# Fitting an antibody to the ACT domain of TyrR

An arginine stood out from a helix of the target, the ACT domain of the Escherichia coli transcriptional regulator TyrR, and reached into a cluster of acidic side chains on an antibody Fv. None of these antibodies was made or assayed, so every structure and binding effect is a prediction.

Target sequence: RLEVFCEDRLGLTRELLDLLVLRGIDLRGIEIDPIGRIYLNFAELEFESFSSLMAEIRRIAGVTDVRTVPW

Starting Fv: VH: QVQLVQSGAEVKKPGASVKVSCKASGYTFTSHTMEWVRQAPRQGLEWMGEIHPQYGFKRLNQKFKDRVTMTRDTSTSTVYMELSSLRSEDTAVYYCARYEPRPDLAYWGQGTLVTVSS VL: DIVMTQTPLSLSVTPGQPASISCRSSQSLVGSSGTTYLYWYLHKPGQPPQLLIYELSNRFSGVPDRFSGSGSGTDFTLKISRVEAEDVGVYYCMQGLHSPLTFGGGTKVEIK

In silico complex, binder last:
């Protein structure tokens, strides 16, 4: 599970999902909490794939941090 | 060339539901979020919400969230918007539009007139 | 919700004369990257809305250079340097930063 810390920008969610499609990522689910933080639940992804993906997510305008979260 | 082709005009009675379709072509359907916007005669343009066709993720305008359902069918490259418990105020032209980071909403369907008459 | 206030409600313009439309947002439309998420649309009867200006001042492809957008974080202007017959319709500003997306109330432009 990834936790995306970001500004509450409407286009950010759209751009994040578009990136995941481009990378062929299979998601189990997506959640947004009341303050706009985004949680990505992955079906299957190795840890080294996470490092590359996390770096790409951090480059999206308005993303401040990306962290792995225990299940 | 990007095309969004919507279902035809509908006339409904108050309390009924309407389901509007939007068929996409000319691009990879699953790679762009689809938006729904309506234009009512007295209220101008109003955003209803969006659905991501790959993941099914939805974001709905709170004004509509209890009455609107958005779905998609990737096998036919079609998104659907269903609005329930129709009122006369829901008489509007309903548009789908494709999102992209820049320039946001440049590609729109032709619109679907939904008329709710008592 | 972010309120987008347009003025005037309508304009009657002699062909070839300039027109100016104002839009004010209840909150800043500047994101953390410095981008201003303000958009202008023209809605003609029987057609879907047409994008004119995106991200404050960028003209969309095929939009004539007589259209220009400018402004600050909450105060925005669309200018048409020389209004033509094809420019009639209702103009809307839109903010694309805050959920829900919101539009201004519209400005009807007519030829007199």
């Amino acid at each position: 599970r990834l936790e995306v810390f970001c500004e509450d920008r409407l286009g950010l969610t759209r751009e994040l999902l578009d990136l995941l499609v481009l990378r062929g990522i299979d998601l189990r689910g997506i959640e947004i909490d009341p303050i706009g933080r985004i949680y990505l639940n992955f079906a299957e992804l190795e840890f080294e794939s996470f490092s590359s993906l996390m770096a790409e997510i951090r480059r999206i305008a308005g993303v401040t941090d990306v962290r792995t979260v225990p299940w | 060339q990007v095309q969004l082709v919507q279902s035809g005009a509908e006339v409904k009675k108050p309390g009924a539901s309407v389901k509007v379709s939007c068929k996409a072509s000319g691009y990879t359907f699953t790679s762009h979020t689809m938006e729904w916007v309506r234009q009512a005669p007295r209220q101008g343009l109003e955003w209803m919400g969006e659905i991501h066709p790959q993941y099914g993720f939805k974001r709905l305008n709170q004004k509509f969230k209890d009455r609107v359902t958005m779905t998609r069918d990737t096998s036919t490259s079609t998104v659907y918007m269903e609005l329930s418990s129709l009122r006369s105020e829901d008489t509007a032209v309903y548009y789908c539009a494709r999102y992209e980071p820049r320039p946001d909403l440049a590609y729109w369907g032709q619109g679907t007139l939904v008329t709710v008459s008592s | 919700d972010i309120v987008m206030t347009q003025t005037p409600l309508s304009l009657s313009v002699t062909p070839g004369q300039p027109a100016s439309i104002s839009c004010r947002s209840s909150q800043s439309l500047v994101g953390s990257s410095g981008t201003t998420y303000l958009y202008w649309y023209l809605h003609k009867p029987g057609q879907p809305p047409q994008l004119l200006i995106y991200e404050l001042s960028n003209r969309f492809s095929g939009v004539p250079d007589r259209f220009s957008g400018s402004g600050s974080g909450t105060d925005f202007t669309l200018k048409i340097s020389r209004v033509e017959a094809e420019d009639v319709g209702v103009y809307y500003c839109m903010q694309g930063l805050h959920s829900p997306l919101t539009f201004g109330g519209g400005t009807k432009v007519e030829i007199k």

Residues were numbered sequentially along each chain, not by an antibody convention. The arginine, target R14, formed salt bridges with heavy-chain E35, E50 and D104. On one side, heavy-chain Y55 and F57 covered a nonpolar patch that included target L17, L20, V21 and I30. On the other, the light chain met the target from E7 to L10.

## Round 1: light-chain S99A + L101A

This pair was predicted to strengthen binding and became the current lead. Light-chain L101 had rested against target L10, which A101 only grazed, while position 99 stayed marginal. Light-chain H98 gained a hydrogen bond to the backbone of target D8. Smaller side chains may have let the loop settle, though neither substitution was tried alone.

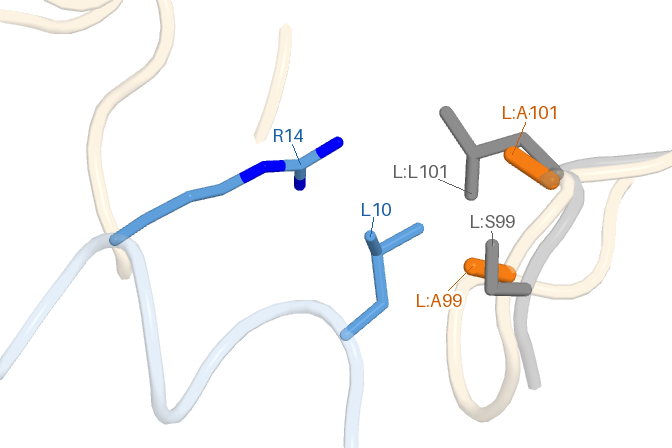
Light-chain S99A + L101A near target L10 and R14, with old side chains gray, new ones orange and target residues blue. These views use one predicted model apiece and draw its polar contacts as dashes; a bond that most other predictions lack is treated as absent in the text.

## Round 2: light-chain S32R + H98Q + A101L

Predicted binding was greatly reduced, and the current lead stood. Light-chain S32 and H98 had hydrogen-bonded to target E7 and D8, respectively. The variant could not be placed reliably on the target, so its contacts offered no explanation.

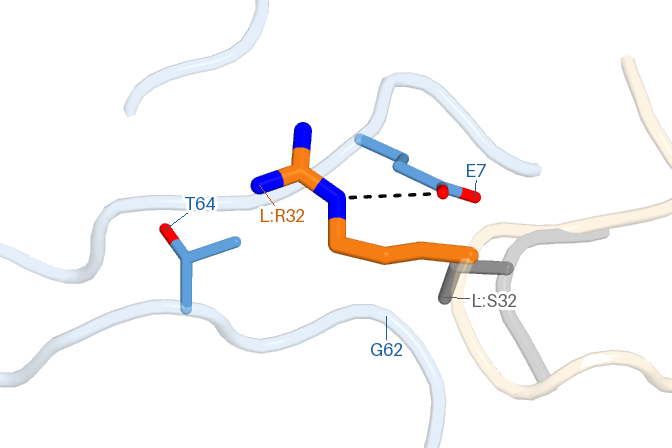
Light-chain S32R with target E7, G62 and T64.

## Round 3: heavy-chain T33Q

The variant was predicted to bind much more weakly and was dropped. Heavy-chain T33 had lain against target R14, and with glutamine no dependable binding geometry emerged. A flexible amide might have disturbed the charged network around that arginine.

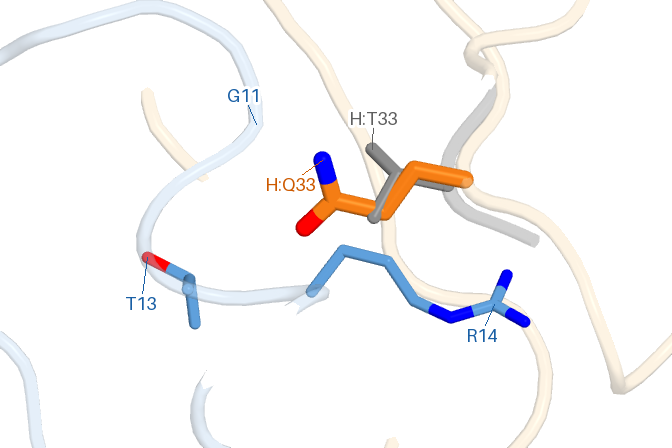
Heavy-chain T33Q with target G11, T13 and R14, the old binder laid onto the new pose.

## Round 4: heavy-chain Q54R + P103E and light-chain L97K

Predicted binding improved slightly, and all three substitutions were kept. Heavy-chain R54 retained the glutamine's contact with target V21 and added a salt bridge to target D26, a plausible but unisolated source of the gain. Heavy-chain position 103 made no lasting contact either way, and heavy-chain P101 left target E15. Light-chain K97 gave up packing against target R9 but preserved the main-chain hydrogen bond to target L10.

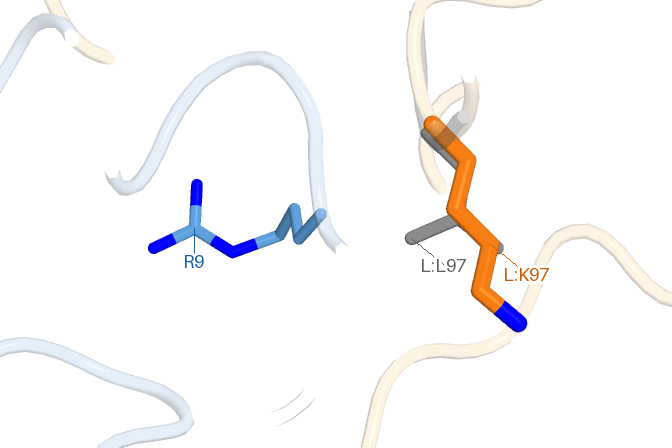
Light-chain L97K beside target R9.

## Round 5: heavy-chain H32R + M34I

This design was predicted to bind more tightly and took over as the current lead. Where histidine had only brushed target D18, the longer, positively charged heavy-chain R32 formed a salt bridge. Heavy-chain position 34 stayed out of contact, and heavy-chain Y55 lost its packing against target I30. The new charge pair was the likelier cause, although an internal effect of I34 could not be excluded.

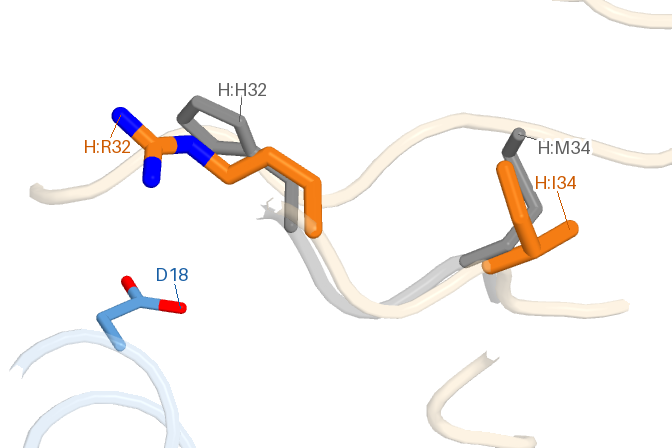
Heavy-chain H32R + M34I with target D18.

## Round 6: heavy-chain T30L + H52Y and light-chain Y37D

Together these were predicted to weaken binding, and none was retained. Heavy-chain Y52 extended the histidine's contact with target L17 to D18 and V21 and added hydrogen bonds, while heavy-chain position 30 remained peripheral. Light-chain D37, despite its complementary charge, lost the tyrosine's packing and hydrogen bond with target R9. Aspartate was perhaps too short, or Y52 too crowded.

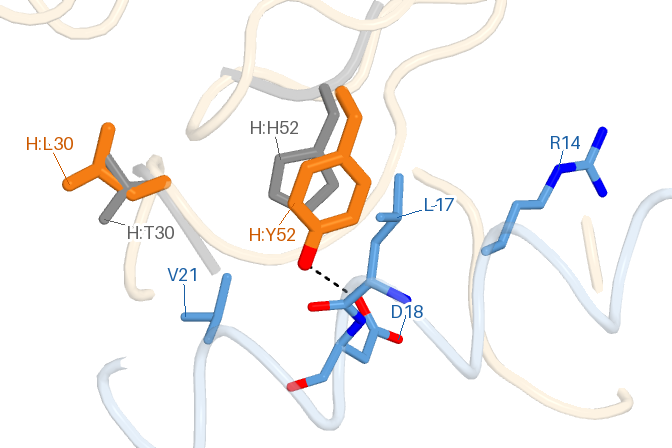
Heavy-chain T30L + H52Y with target R14, L17, D18 and V21.

## Round 7: light-chain S33F

Predicted binding was essentially unchanged, so the serine stayed. The phenyl ring settled on target A61, which serine had scarcely reached. Meanwhile light-chain S32 exchanged its hydrogen bonds to target E7 for bonding to the backbone of target G62, and the gains and losses apparently cancelled.

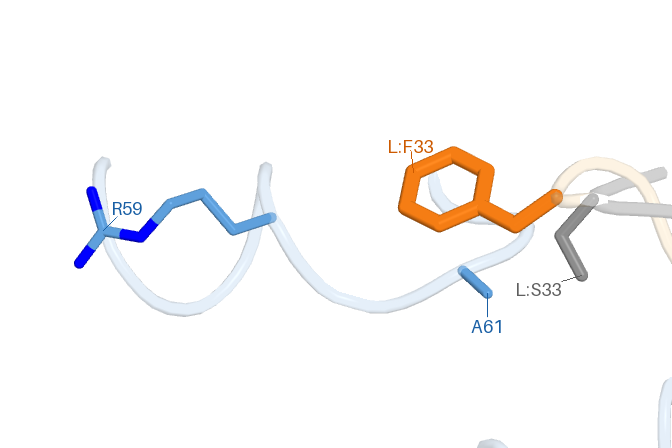
Light-chain S33F with the target's R59 and A61.

## Round 8: heavy-chain H52W

Tryptophan was predicted to weaken binding severely and was rejected. Heavy-chain H52 had leaned on target L17, but the variant gave no trustworthy complex. Taken with the tyrosine in round 6, this suggested limited room for a larger ring.

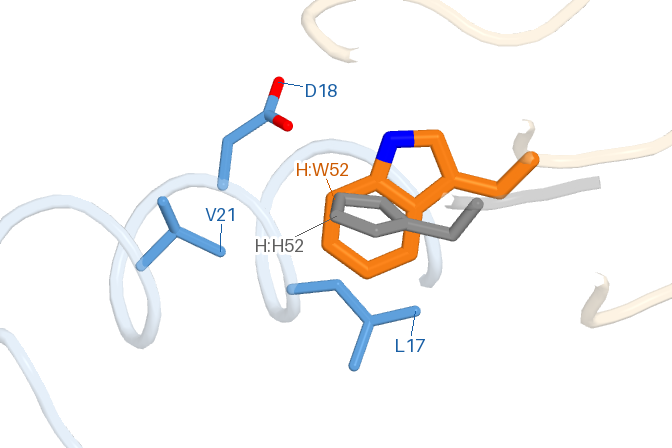
Heavy-chain H52W with target L17, D18 and V21.

## Round 9: light-chain A101I

The isoleucine variant was predicted to bind more weakly, leaving alanine in place. Light-chain I101 restored packing against target L10, and other contacts appeared elsewhere, so the contacts alone did not explain the result. As in round 1, the smaller residue fared better, possibly because bulk here strained the fit around target L10.

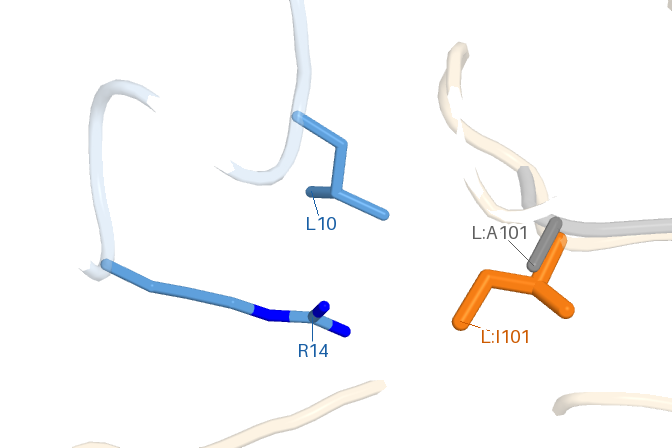
Light-chain A101I with target L10 and R14.

## Round 10: heavy-chain R59F + Y99W

Predicted binding fell sharply, and the pair was discarded. Heavy-chain F59 lay against target T13 and I32, without the arginine's hydrogen bond to T13 or its contact with L10. Heavy-chain W99 spread from target R14 onto G11 and E15, while heavy-chain D104 lost its salt bridge to R14. Added aromatic surface seemed a poor exchange for these polar interactions.

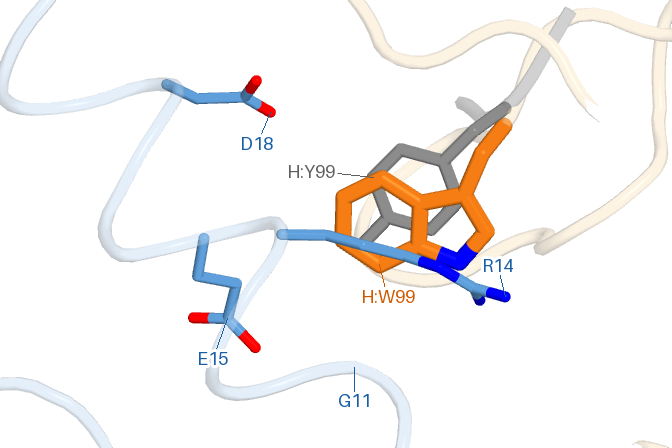
Heavy-chain Y99W with target G11, R14, E15 and D18.

## Round 11: heavy-chain R54W + Y55M

This Fv was predicted to bind far more weakly than the current lead and was set aside. Heavy-chain Y55 had nestled among target L17, L20, V21 and L27 while hydrogen-bonding to the backbone of L20, V21 and I25. Methionine, lacking the hydroxyl, merely touched target L27 and G29. Heavy-chain W54 covered much of the vacated surface but forfeited the salt bridge to target D26. Nonpolar coverage alone appeared insufficient.

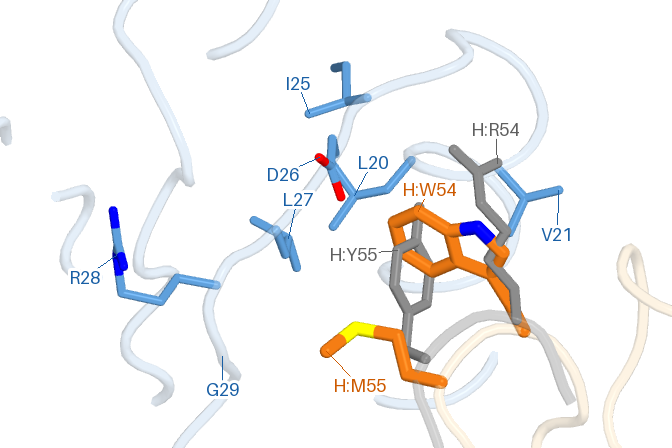
Heavy-chain R54W + Y55M with target L20, V21 and I25 through G29.

## Round 12: heavy-chain R59T and light-chain S32R

The combination was predicted to weaken binding greatly and went no further. The short heavy-chain T59 no longer reached target L10 or T13, and heavy-chain F57 slipped off target I32. Light-chain R32 kept its backbone hydrogen bond to target E7 but replaced the serine's side-chain bond with packing. Both positions had figured in earlier large losses, neither in isolation.

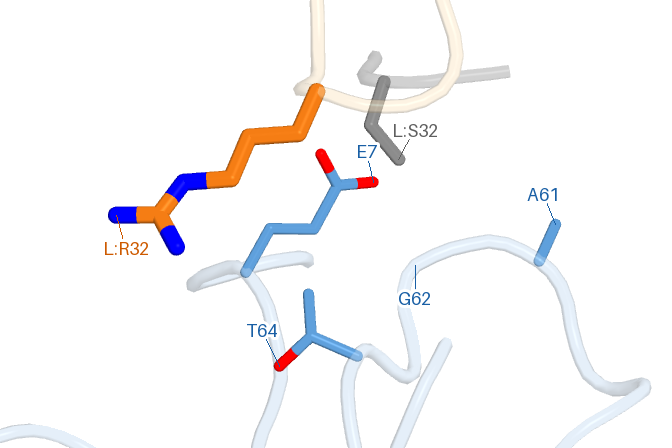
Light-chain S32R with target E7, A61, G62 and T64.

## Round 13: heavy-chain R32N + E35Y

Predicted binding was much reduced, and the current lead was retained. The substitutions removed the charges that had paired with target D18 and R14, respectively. Losing those salt bridges was a reasonable explanation, but the variant's placement was too uncertain to reveal new contacts.

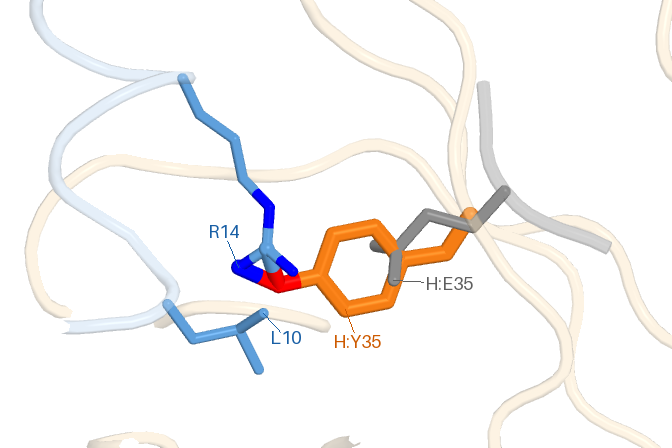
Heavy-chain E35Y with target L10 and R14.

## Round 14: heavy-chain R32N + E50F

This variant was predicted to bind much more weakly and was not adopted. Heavy-chain N32 hardly reached target D18, and heavy-chain F50 pressed against target L10 and R14 in place of a salt bridge. Heavy-chain R59 shifted from target L10 and T13 to D8. A ring probably could not replace a carboxylate beside the target arginine, although R32N clouded that inference here and in round 13.

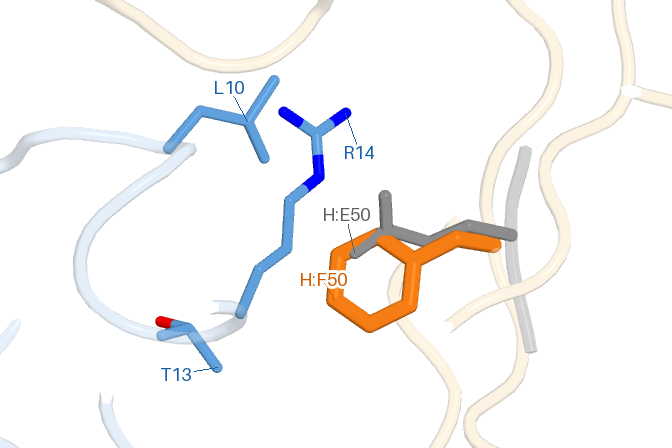
Heavy-chain E50F with target L10, T13 and R14.

## Round 15: heavy-chain T33Y + R54T and light-chain H98K

These substitutions were predicted to weaken binding and were left behind. Heavy-chain Y33 gained packing against target R14 and L17, and light-chain K98 traded a hydrogen bond to the backbone of target D8 for a salt bridge. However, heavy-chain T54 could not pair with target D26, and light-chain Y37 lost its hydrogen bond to target R9, perhaps outweighing those gains. Since the bulky Y33 still allowed a defined complex, size alone seemed not to explain round 3.

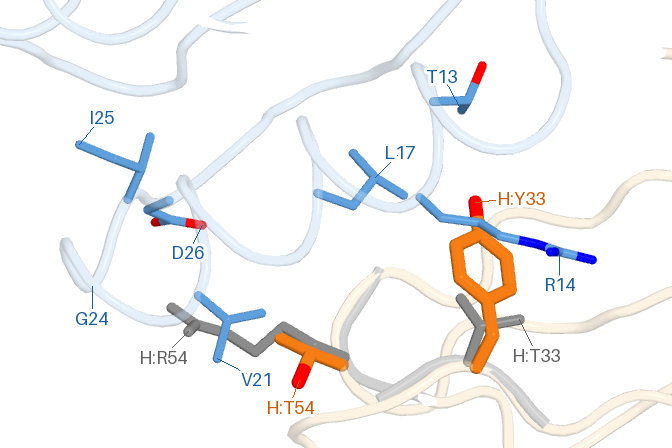
Heavy-chain T33Y + R54T with target residues including R14, L17, V21 and D26.

## Round 16: heavy-chain G56N and light-chain K97L

Predicted binding stayed about level, and the current lead was not replaced. Heavy-chain position 56 made no persistent contact before or after. Light-chain L97 recovered its packing against target R9 and kept the main-chain hydrogen bond to target L10, suggesting that either side chain could serve.

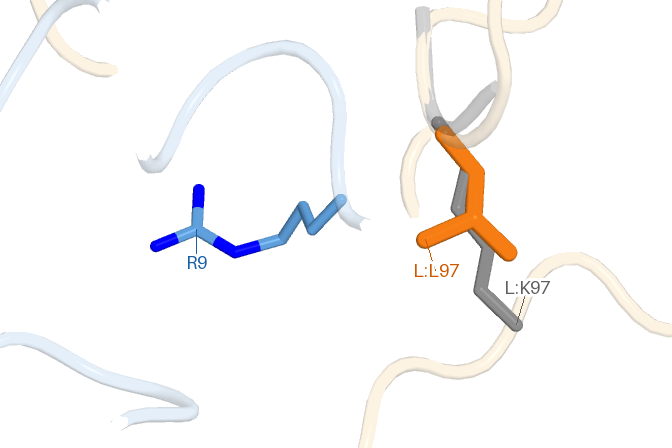
Light-chain K97L beside target R9.

## Round 17: heavy-chain Y55E + P101K

The pair was predicted to weaken binding substantially and was dropped. Heavy-chain E55 held on only to target L17, losing the tyrosine's wider packing and its hydrogen bonds to the target backbone. Heavy-chain K101 lost the proline's faint contact with target D18. A carboxylate probably suited the nonpolar patch poorly, though removing proline may also have loosened CDR-H3.

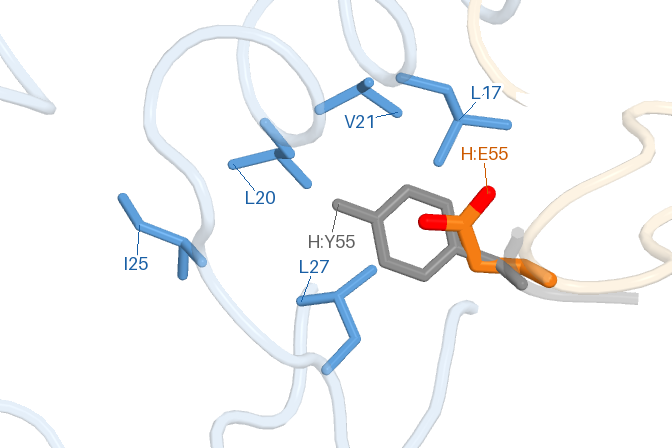
Heavy-chain Y55E with target L17, L20, V21, I25 and L27.

## Round 18: heavy-chain E100A

With alanine, the Fv was predicted to bind slightly more tightly, and it became the current lead. Neither side chain engaged the target steadily, so contacts did not account for the gain. Removing a negative charge may have eased longer-range repulsion from target E15 and D18.

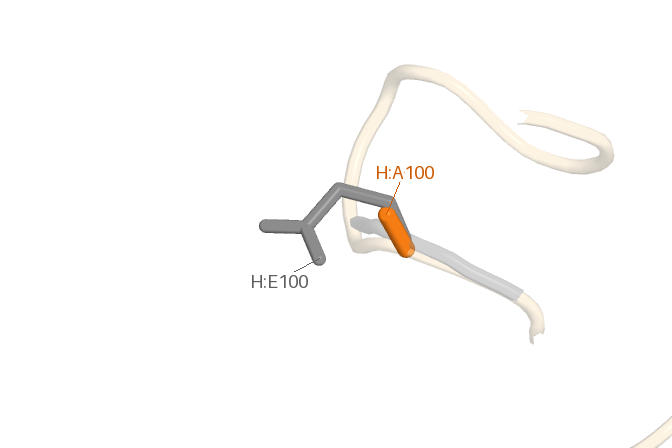
Heavy-chain E100A, with no target residue close enough to be drawn.

## Heavy-chain H32R + M34I + Q54R + E100A + P103E and light-chain L97K + S99A + L101A

The best design combined rounds 1, 4, 5 and 18. It was predicted to bind far more tightly than the starting Fv, and its interface was modelled with moderate confidence.

Final Fv: VH: QVQLVQSGAEVKKPGASVKVSCKASGYTFTSRTIEWVRQAPRQGLEWMGEIHPRYGFKRLNQKFKDRVTMTRDTSTSTVYMELSSLRSEDTAVYYCARYAPREDLAYWGQGTLVTVSS VL: DIVMTQTPLSLSVTPGQPASISCRSSQSLVGSSGTTYLYWYLHKPGQPPQLLIYELSNRFSGVPDRFSGSGSGTDFTLKISRVEAEDVGVYYCMQGKHAPATFGGGTKVEIK

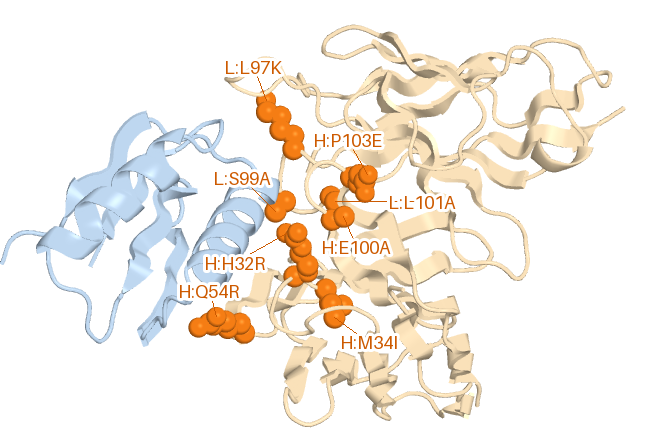
The whole final complex, with the target pale blue, the binder pale orange and side chains that differ from the start as orange spheres.

## What the predictions favored

The predictions favored an acidic cradle for target R14, built from heavy-chain E35, E50 and D104 with Y99 alongside. The preferred designs also matched target D18 and D26 with arginines at heavy-chain positions 32 and 54. On the nonpolar patch they kept heavy-chain F57 and Y55, the latter combining a ring for packing with a hydroxyl for the target backbone, while heavy-chain R59 spanned target L10 and T13. Light-chain S32, Y37 and H98, with the backbone of position 97, supplied hydrogen bonds to the target from E7 to L10.

Single substitutions argued for keeping threonine at heavy-chain 33, histidine at heavy-chain 52 and a small residue at light-chain 101. Combined substitutions argued, less directly, against arginine at light-chain 32 and against trading salt bridges or hydrogen bonds for nonpolar bulk. Overall, predicted binding rewarded matched charges and an uncrowded fit more than added contact surface.